Changing an antibody interface with RsfS

The target was ribosomal silencing factor RsfS from Spirochaetota, a protein that keeps the bacterial ribosomal subunits from joining. The site combined a largely hydrophobic patch of strands with neighbouring loops and a helix.

Target sequence: MEKLISDLVSLINEKSGENLKVYDVSEITTITKFVFIVTANSNIHAQSLTKYVTDALLENNYGQYLMSKNVETNNPWILVDASDIIFHIFEAESREFYNLEKLYIRGTCLV

Starting antibody Fv: VH: QVQLVESGGGLVKPGGSLRLSCAASGFTFSNYYMTWIRQAPGQGLEWVSYINAGGSRIYYADSVKGRFTISRDNAKNSLFLQMNSLRVEDTAVYYCARDDFVIPLGVWGQGTTVTVSS VL: DIQMTQSPSSLSASVGDRVTITCRASQSIGYSLNWYQQKPGKAPKLLIYAADFLESGVPSRFSGSGSGTDFTLTISSLQPEDFATYYCQQSKSSDLLTFGQGTRLEIK

Computed backbone of the complex, before any changes:
């Protein structure tokens, strides 16, 4: 798990994800364990980050738990639900509007 | 503006079925977990069921397991509760609520009333 | 399973009183405790989340405290619109979201 999280952080940074945050929420809920929040500079970039992240999950045996992603065209907020890992991939205005980071205020910020 | 509206409640005999609907607007419904909560007359709040954003993770209270089915249609911004084999003790106001991940139920509908009576 | 016990079950108080309602979890839930207000015929309304964070639009006379198993909701100076039923709710366990039984606050 720790290696997968570290590899995902490296991947997102390599692929130019902006303002990446990662929260360990395992002490505050059983819904999930890790939450990634990252900004993409365009919808095309958000789609590309989504593909890189989902490919990495499949390669690490998370295919059974890779449940869904919201890939509607022009959606400025993509959710990737991998059970113990959740990704929020936002365009900048949408990230500010939804302000999801306050929901994880009692979690442990890893990045 | 963020809104949830329940419908489909009514009077039904024991053993009957009802399907509740919850229409969402003003937010990205497909990215939120959703829940049903009920309240019997004069009683407290009881959690009924919950569904994740994609519909792949579903949980039920023991009191409804095997009889109720939660589902969602993200294209139509809608949440559903299929209630089969209804009992008198299922009589309640049923609320849908948006689950704001790790943080509480911040958005509620106004409820729809289900009455199970012979 | 996490059981939530509120006390008292009902309470009579006057406008201007300081009111305290308690909630106890059967096992530690850290700070994952929320408070709701419900008026007759209305849906519940979130007041406080994560034990002590005030939801937007909630008056500053409401406050929460506690962690682990013991939690408190305080109304520092009761107003007429505060007569309602109050519920605590644990949000740590996602496969069994549990509410307390409620505390009915009545005008004396």
């Amino acid at each position: 798990m720790e290696k997968l999280i570290s590899d995902l952080v490296s991947l997102i940074n390599e692929k130019s994800g902006e303002n990446l945050k990662v929260y360990d929420v395992s002490e505050i809920t059983t819904i999930t364990k890790f939450v990634f929040i990252v900004t993409a500079n365009s919808n095309i970039h958000a789609q590309s980050l989504t593909k890189y992240v989902t490919d990495a999950l499949l390669e690490n045996n998370y295919g059974q738990y890779l449940m869904s992603k919201n890939v509607e065209t022009n959606n400025p907020w993509i959710l990737v639900d991998a059970s113990d890992i959740i990704f929020h991939i936002f365009e900048a205005e949408s990230r500010e509007f939804y302000n999801l980071e306050k929901l994880y205020i009692r979690g442990t910020c890893l990045v | 503006q963020v809104q949830l509206v329940e419908s489909g409640g009514g009077l039904v005999k024991p053993g009957g079925s009802l399907r509740l609907s919850c229409a969402a607007s003003g937010f990205t419904f497909s990215n939120y977990y959703m829940t049903w909560i009920r309240q019997a007359p004069g009683q407290g709040l009881e959690w009924v069921s919950y569904i994740n954003a994609g519909g792949s993770r579903i949980y039920y209270a023991d009191s409804v397991k095997g009889r109720f089915t939660i589902s969602r249609d993200n294209a139509k911004n809608s949440l559903f509760l299929q209630m089969n084999s209804l009992r008198v003790e299922d009589t309640a106001v049923y609320y849908c609520a948006r689950d704001d991940f790790v943080i509480p139920l911040g958005v509620w509908g106004q409820g729809t009333t289900v009455t199970v009576s012979s | 399973d996490i059981q939530m016990t509120q006390s008292p079950s009902s309470l009579s108080a006057s406008v201007g009183d300081r009111v305290t309602i308690t909630c106890r979890a059967s096992q530690s839930i850290g700070y994952s405790l929320n408070w709701y207000q419900q008026k007759p015929g209305k849906a519940p309304k979130l007041l406080i989340y994560a034990a002590d964070f005030l939801e937007s639009g909630v008056p500053s006379r409401f406050s929460g405290s506690g962690s682990g198993t013991d939690f408190t909701l305080t109304i520092s100076s009761l107003q007429p619109e505060d007569f309602a039923t109050y519920y605590c709710q644990q949000s740590k366990s996602s496969d069994l979201l549990t509410f307390g039984q409620g505390t009915r606050l009545e005008i004396k």

Antibody residues carry the prefix HC (heavy chain) or LC (light chain), and all others belong to the target. Numbering is sequential along each chain. All structures, and every judgment that a change strengthened, weakened or preserved binding, were computed rather than measured. Each variant was built on the incumbent, the best design so far.

1. The first variant put aspartate in place of LC Phe53, a CDR-L2 residue that rested against target Ile105. Predicted binding was far worse than that of the incumbent. The complex could not be modelled reliably, but the change probably removed a hydrophobic contact and left a charge beside a nonpolar side chain.

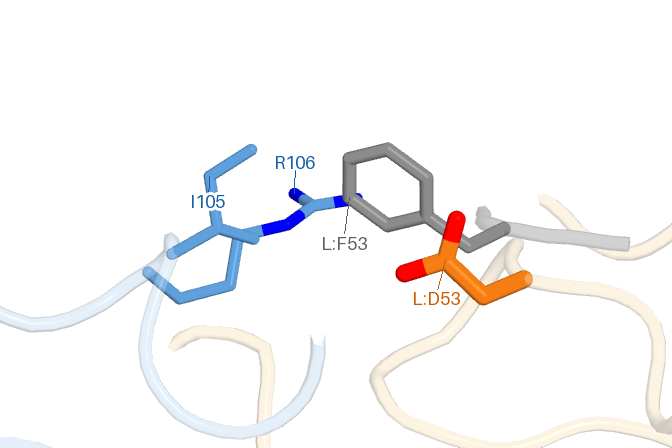
Aspartate (orange) in place of LC Phe53 (gray), with target Ile105 and Arg106 (blue). Dashes in these pictures mark polar contacts in a single prediction; only those that persist from model to model count as bonds in the text.

2. Histidine went in place of HC Tyr33, which touched target Ile31 and hydrogen-bonded to Asp81, and phenylalanine in place of LC Tyr31, which lay against Arg106. The bottom line was much poorer predicted binding. No dependable structure emerged. The shorter histidine may have failed to reach Asp81, though this pair alone could not assign the loss.

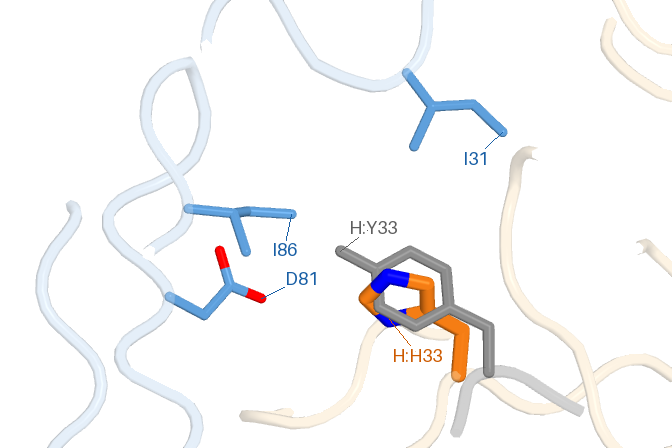
Histidine in place of HC Tyr33, with target Ile31, Asp81 and Ile86.

3. Isoleucine was tried in place of HC Val102, a CDR-H3 residue touching target Ile28, Thr29 and Tyr104. With it in the sequence, expected affinity was about unchanged, and valine stayed. The isoleucine met Thr29 and Ile31, while HC Arg57 shifted from Ser83 to Met67. The extra carbon seemed merely to trade one set of contacts for another.

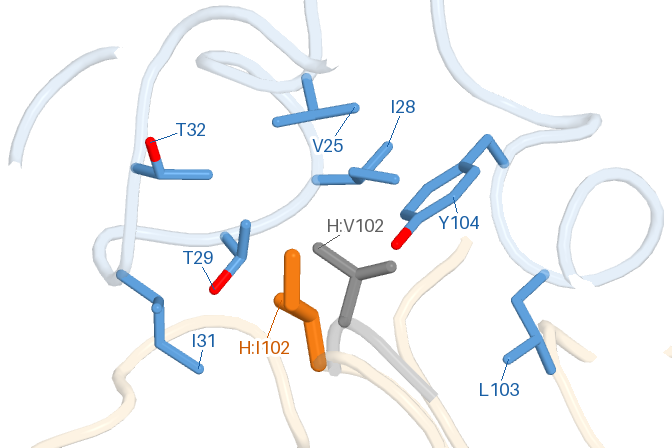
Isoleucine in place of HC Val102, with target Ile28, Thr29, Ile31 and Tyr104.

4. This variant had glycine in place of HC Phe101, which sat on target Leu79, Ile86 and His88, and asparagine in place of LC Ser91, which grazed Ile28 and Thr29. The computed verdict was a loss. The new contacts were uncertain. Removing the ring plausibly uncovered the hydrophobic strands and loosened CDR-H3, although the asparagine may have contributed.

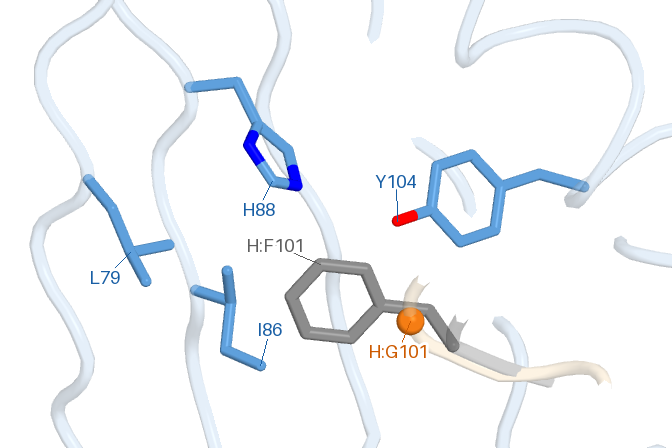
Glycine in place of HC Phe101, with target Leu79, Ile86 and His88.

5. Isoleucine went in place of HC Asn31, which hydrogen-bonded to the backbone of target Trp77 and touched Trp77 and Leu79. It came with methionine in place of HC Asp99, which only brushed Ile31. Modelling estimated that the pair diminished binding, and gave no trustworthy complex. An isoleucine side chain cannot hydrogen-bond, which offered one possible explanation.

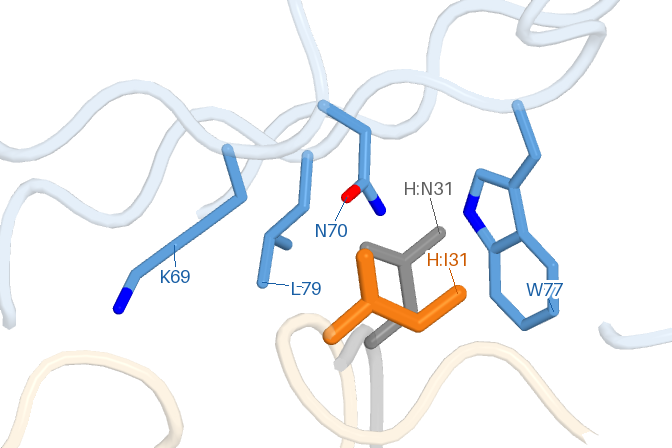
Isoleucine in place of HC Asn31, with target Asn70, Trp77 and Leu79.

6. Next came phenylalanine in place of HC Asn31, the partner of target Trp77, and glycine in place of LC Ser94, which hydrogen-bonded to Thr30 and touched Ile31. Binding was predicted to be far worse than the incumbent's. The geometry remained unresolved, but each change removed a hydrogen-bonding side chain, so either could have been responsible.

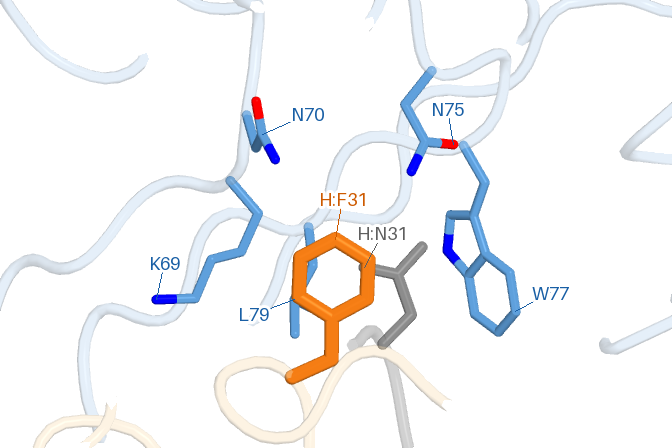
Phenylalanine in place of HC Asn31, with target Asn70, Trp77 and Leu79.

7. Arginine was tried in place of HC Tyr33, the contact for target Ile31 and Asp81. The upshot was poorer predicted binding, with no reliable placement of the antibody. Arginine could in principle pair with Asp81, but HC Arg57 already did so, and a flexible cation was probably a poor substitute for a ring against Ile31.

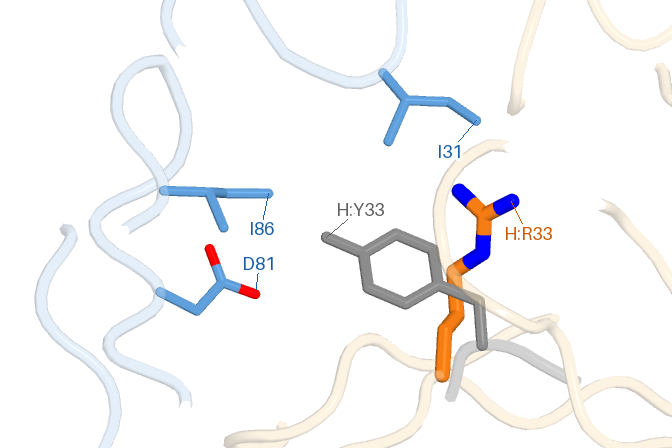
Arginine in place of HC Tyr33, with target Ile31, Asp81 and Ile86.

8. Phenylalanine went in place of LC Asp52, which formed a salt bridge with target Arg106, and glutamate in place of LC Ser93, which scarcely reached Thr30. Once both were present, expected affinity was much lower. No firm contacts could be read. Losing the salt bridge was a likely cause, though the glutamate's share was unknown.

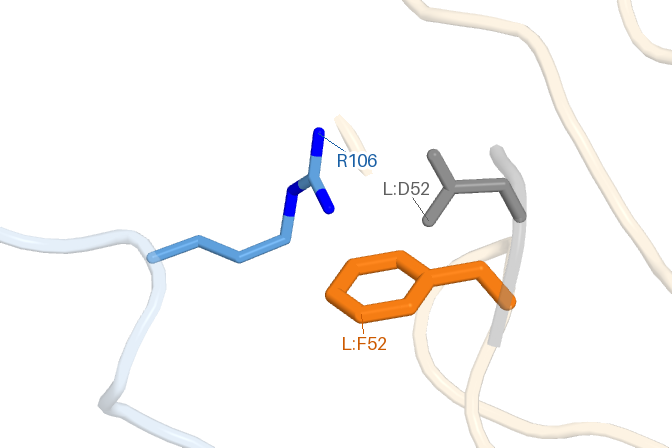
Phenylalanine in place of LC Asp52, with target Arg106.

9. Histidine in place of LC Asp52 altered the partner of target Arg106 and nothing else. The computed verdict was a large loss, again without a dependable structure. Histidine is mostly neutral and cannot stand in for a carboxylate, so both variants at this position suggested that the negative charge mattered.

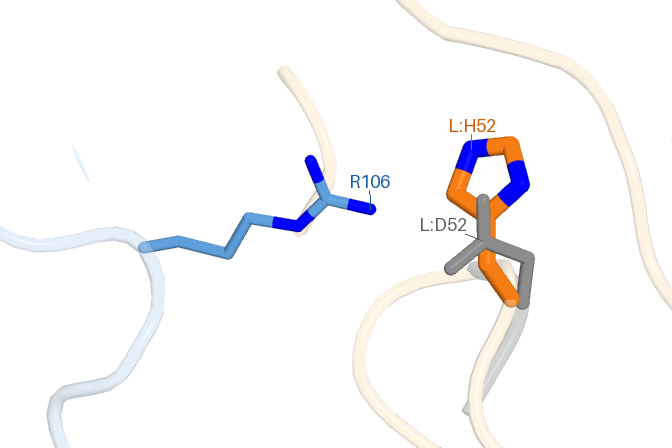
Histidine in place of LC Asp52, laid onto the earlier design's pose, with target Arg106.

10. Isoleucine went in place of LC Ser93, the CDR-L3 residue at the edge of target Thr30. Modelling estimated that this boosted binding, and the variant became the incumbent. The isoleucine itself still only skimmed Thr30. Elsewhere, HC Tyr50 met Ile31, HC Phe101 exchanged Ile86 for Trp77 and Leu100, and HC Arg57 left Ser83. Local contacts did not explain the gain, which may have come from a small shift in how the antibody sat.

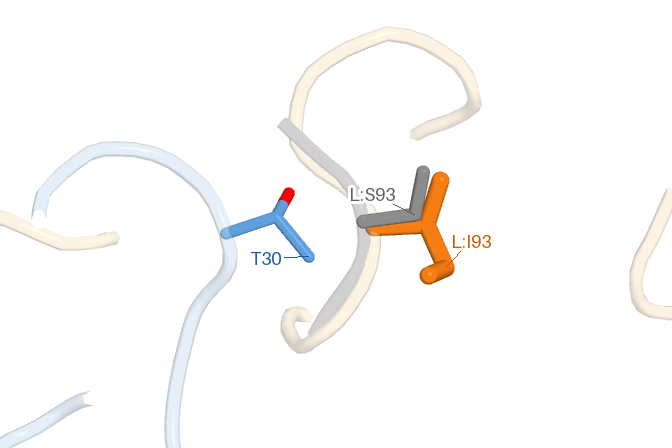
Isoleucine in place of LC Ser93, with target Thr30.

11. With LC Ile93 carried forward, serine went in place of HC Asn31, which now hydrogen-bonded to target Asn70 as well as Trp77. Lysine went in place of HC Arg57, which bonded to the Ile31 backbone and paired with Asp81. Predicted binding was far worse than the incumbent's, and the arrangement was uncertain. Lysine keeps the charge but may have been unable to hold both partners as arginine's broad guanidinium group did. Neither change was isolated.

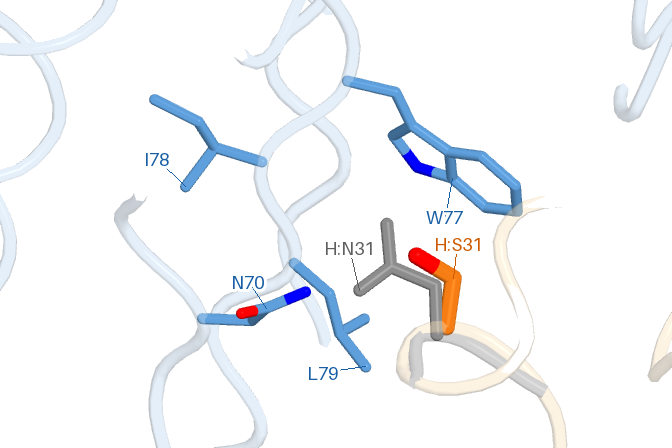
Serine in place of HC Asn31, laid onto the earlier design's pose, with target Asn70, Trp77 and Leu79.

12. Serine in place of HC Asn31, beside target Asn70, Trp77 and Leu79, was now paired with tyrosine in place of HC Pro104, which touched Leu103. The bottom line was greatly improved predicted binding, and both changes entered the incumbent. The serine kept the hydrogen bonds to Asn70 and the Trp77 backbone but gave up Leu79. The tyrosine lay against Lys102 and Leu103 and hydrogen-bonded to Lys102, while HC Phe27 gained contact with Tyr98. Fuller coverage of the helix plausibly helped, though the credit belonged to the pair. The result also cast suspicion on the lysine in variant 11.

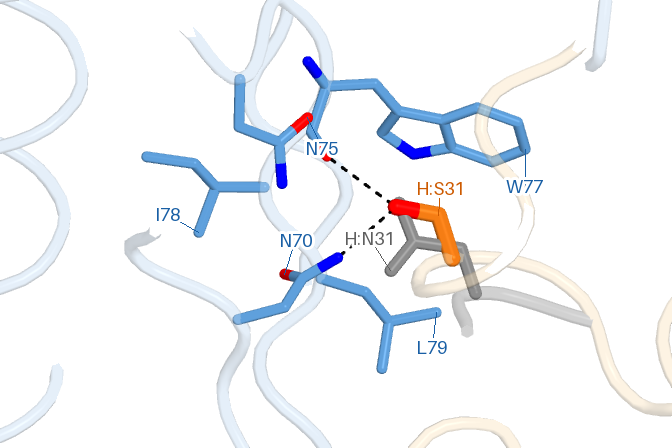
Serine in place of HC Asn31, with target Asn70, Trp77 and Leu79.

13. Leucine went in place of HC Ser56, which touched target Met67, and tyrosine in place of LC Phe53, which now lay against Ile105 and Arg106. With both present, expected affinity was essentially unchanged, and neither was kept. The leucine found no lasting contact, while the tyrosine retained Ile105. Unlike the earlier aspartate, it preserved the ring, which may have been enough.

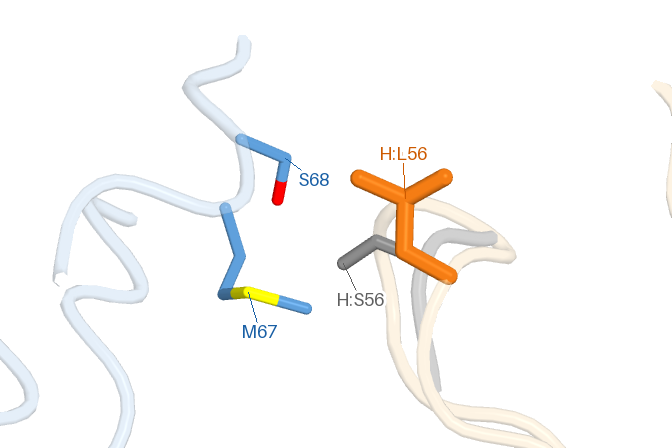
Leucine in place of HC Ser56, with target Met67 and Ser68.

14. Valine was tried in place of HC Tyr33, which in this incumbent leaned on target Ile31. The computed verdict was a large loss. Valine made no consistent contact, and HC Arg57 and LC Ser94 each lost an interaction with Ile31. Hydrophobicity alone seemed insufficient: together with histidine and arginine, valine pointed to a need for tyrosine's size and shape.

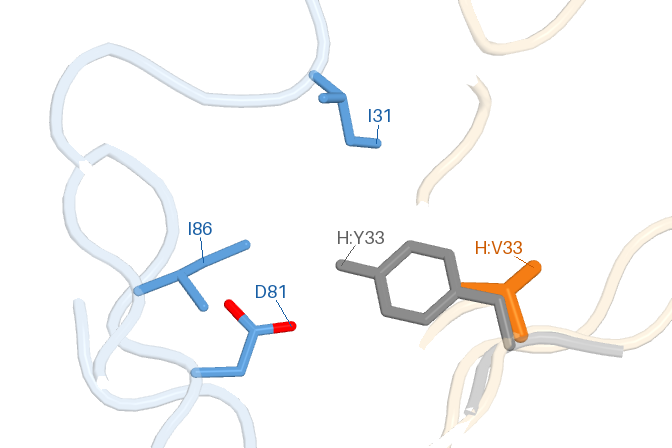
Valine in place of HC Tyr33, with target Ile31, Asp81 and Ile86.

15. Phenylalanine went in place of LC Tyr31, the neighbour of target Arg106, this time alone. Modelling estimated that binding did not appreciably change, so the incumbent stood. The ring still rested on Arg106, suggesting that the hydroxyl was dispensable. This made the histidine the likelier culprit in variant 2, although the background differed.

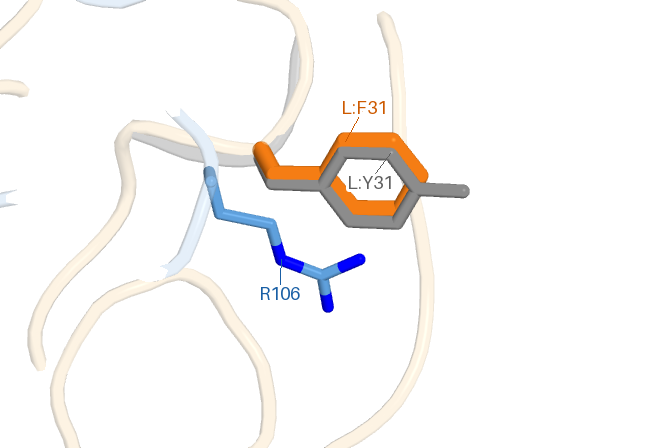
Phenylalanine in place of LC Tyr31, with target Arg106.

16. Lysine was then put in place of LC Tyr31, against the same target arginine. Predicted binding was on par with the incumbent's, and tyrosine stayed. The lysine kept contact with Arg106 despite bringing like charges close. Perhaps its hydrocarbon stem supplied the packing while LC Asp52 or solvent softened the repulsion.

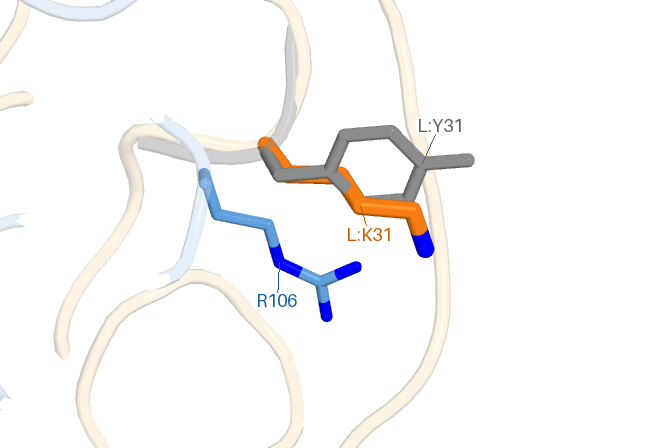
Lysine in place of LC Tyr31, with target Arg106.

17. Lysine went in place of HC Arg57, which engaged target Ile31, Met67 and Asp81, and tyrosine in place of HC Ile103, which touched Thr29 and Leu103. The upshot was much poorer predicted binding. The lysine merely grazed Ile31 and Ser83, without the salt bridge or backbone hydrogen bond, and the tyrosine held no stable contact. Other contacts with Asn70, Trp77 and Leu100 also disappeared. This echoed variant 11, though the bulky tyrosine may also have disturbed the fit.

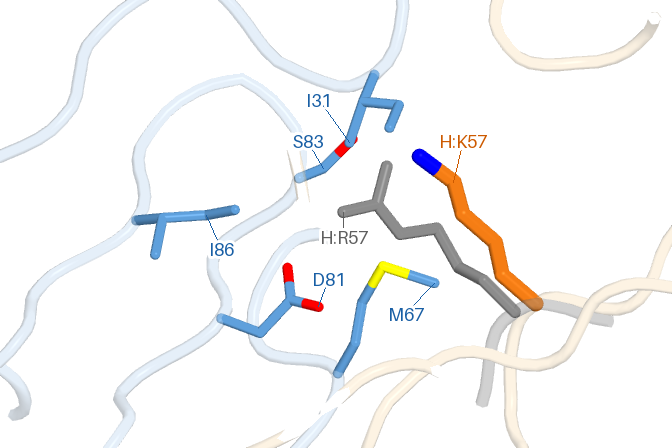
Lysine in place of HC Arg57, with target Ile31, Met67, Asp81 and Ser83.

The best design was variant 12, predicted to bind far better than the start through a confidently modelled interface. It carried isoleucine in place of LC Ser93, serine in place of HC Asn31 and tyrosine in place of HC Pro104.

Final sequence: VH: QVQLVESGGGLVKPGGSLRLSCAASGFTFSSYYMTWIRQAPGQGLEWVSYINAGGSRIYYADSVKGRFTISRDNAKNSLFLQMNSLRVEDTAVYYCARDDFVIYLGVWGQGTTVTVSS VL: DIQMTQSPSSLSASVGDRVTITCRASQSIGYSLNWYQQKPGKAPKLLIYAADFLESGVPSRFSGSGSGTDFTLTISSLQPEDFATYYCQQSKISDLLTFGQGTRLEIK

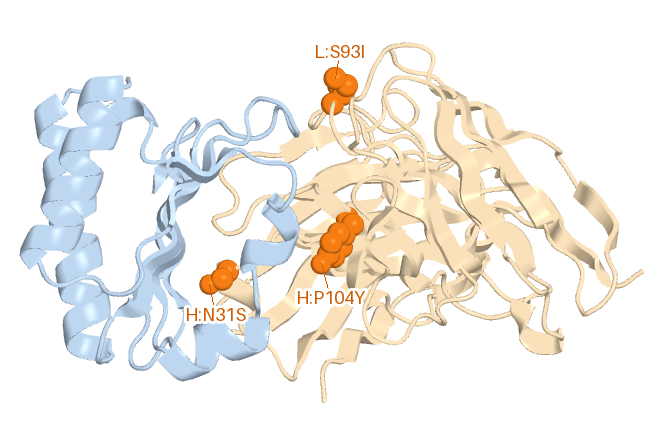
The final complex, with the target pale blue, the antibody pale orange and the changed side chains as orange spheres.

Overall, the predictions favored an aromatic centre surrounded by well-matched polar contacts. HC Phe101 covered the patch around target Trp77, Leu79 and Leu100, HC Tyr33 rested on Ile31, and HC Tyr104 reached Lys102 and Leu103 on the helix. Around these, they favored aspartate at LC 52 for Arg106, arginine at HC 57 for Asp81, an aromatic ring at LC 53 for Ile105, and small hydrogen-bonding side chains at HC 31 and LC 94. Isoleucine was preferred at LC 93, apparently for indirect reasons, while LC 31 and HC 102 tolerated the single changes tried.

The clearest things to avoid were replacing HC Tyr33, removing the charge of LC Asp52 and putting an acid at LC 53. On the weaker evidence of paired changes, the predictions also disfavored lysine at HC 57, glycine at HC 101 and large hydrophobic side chains at HC 31.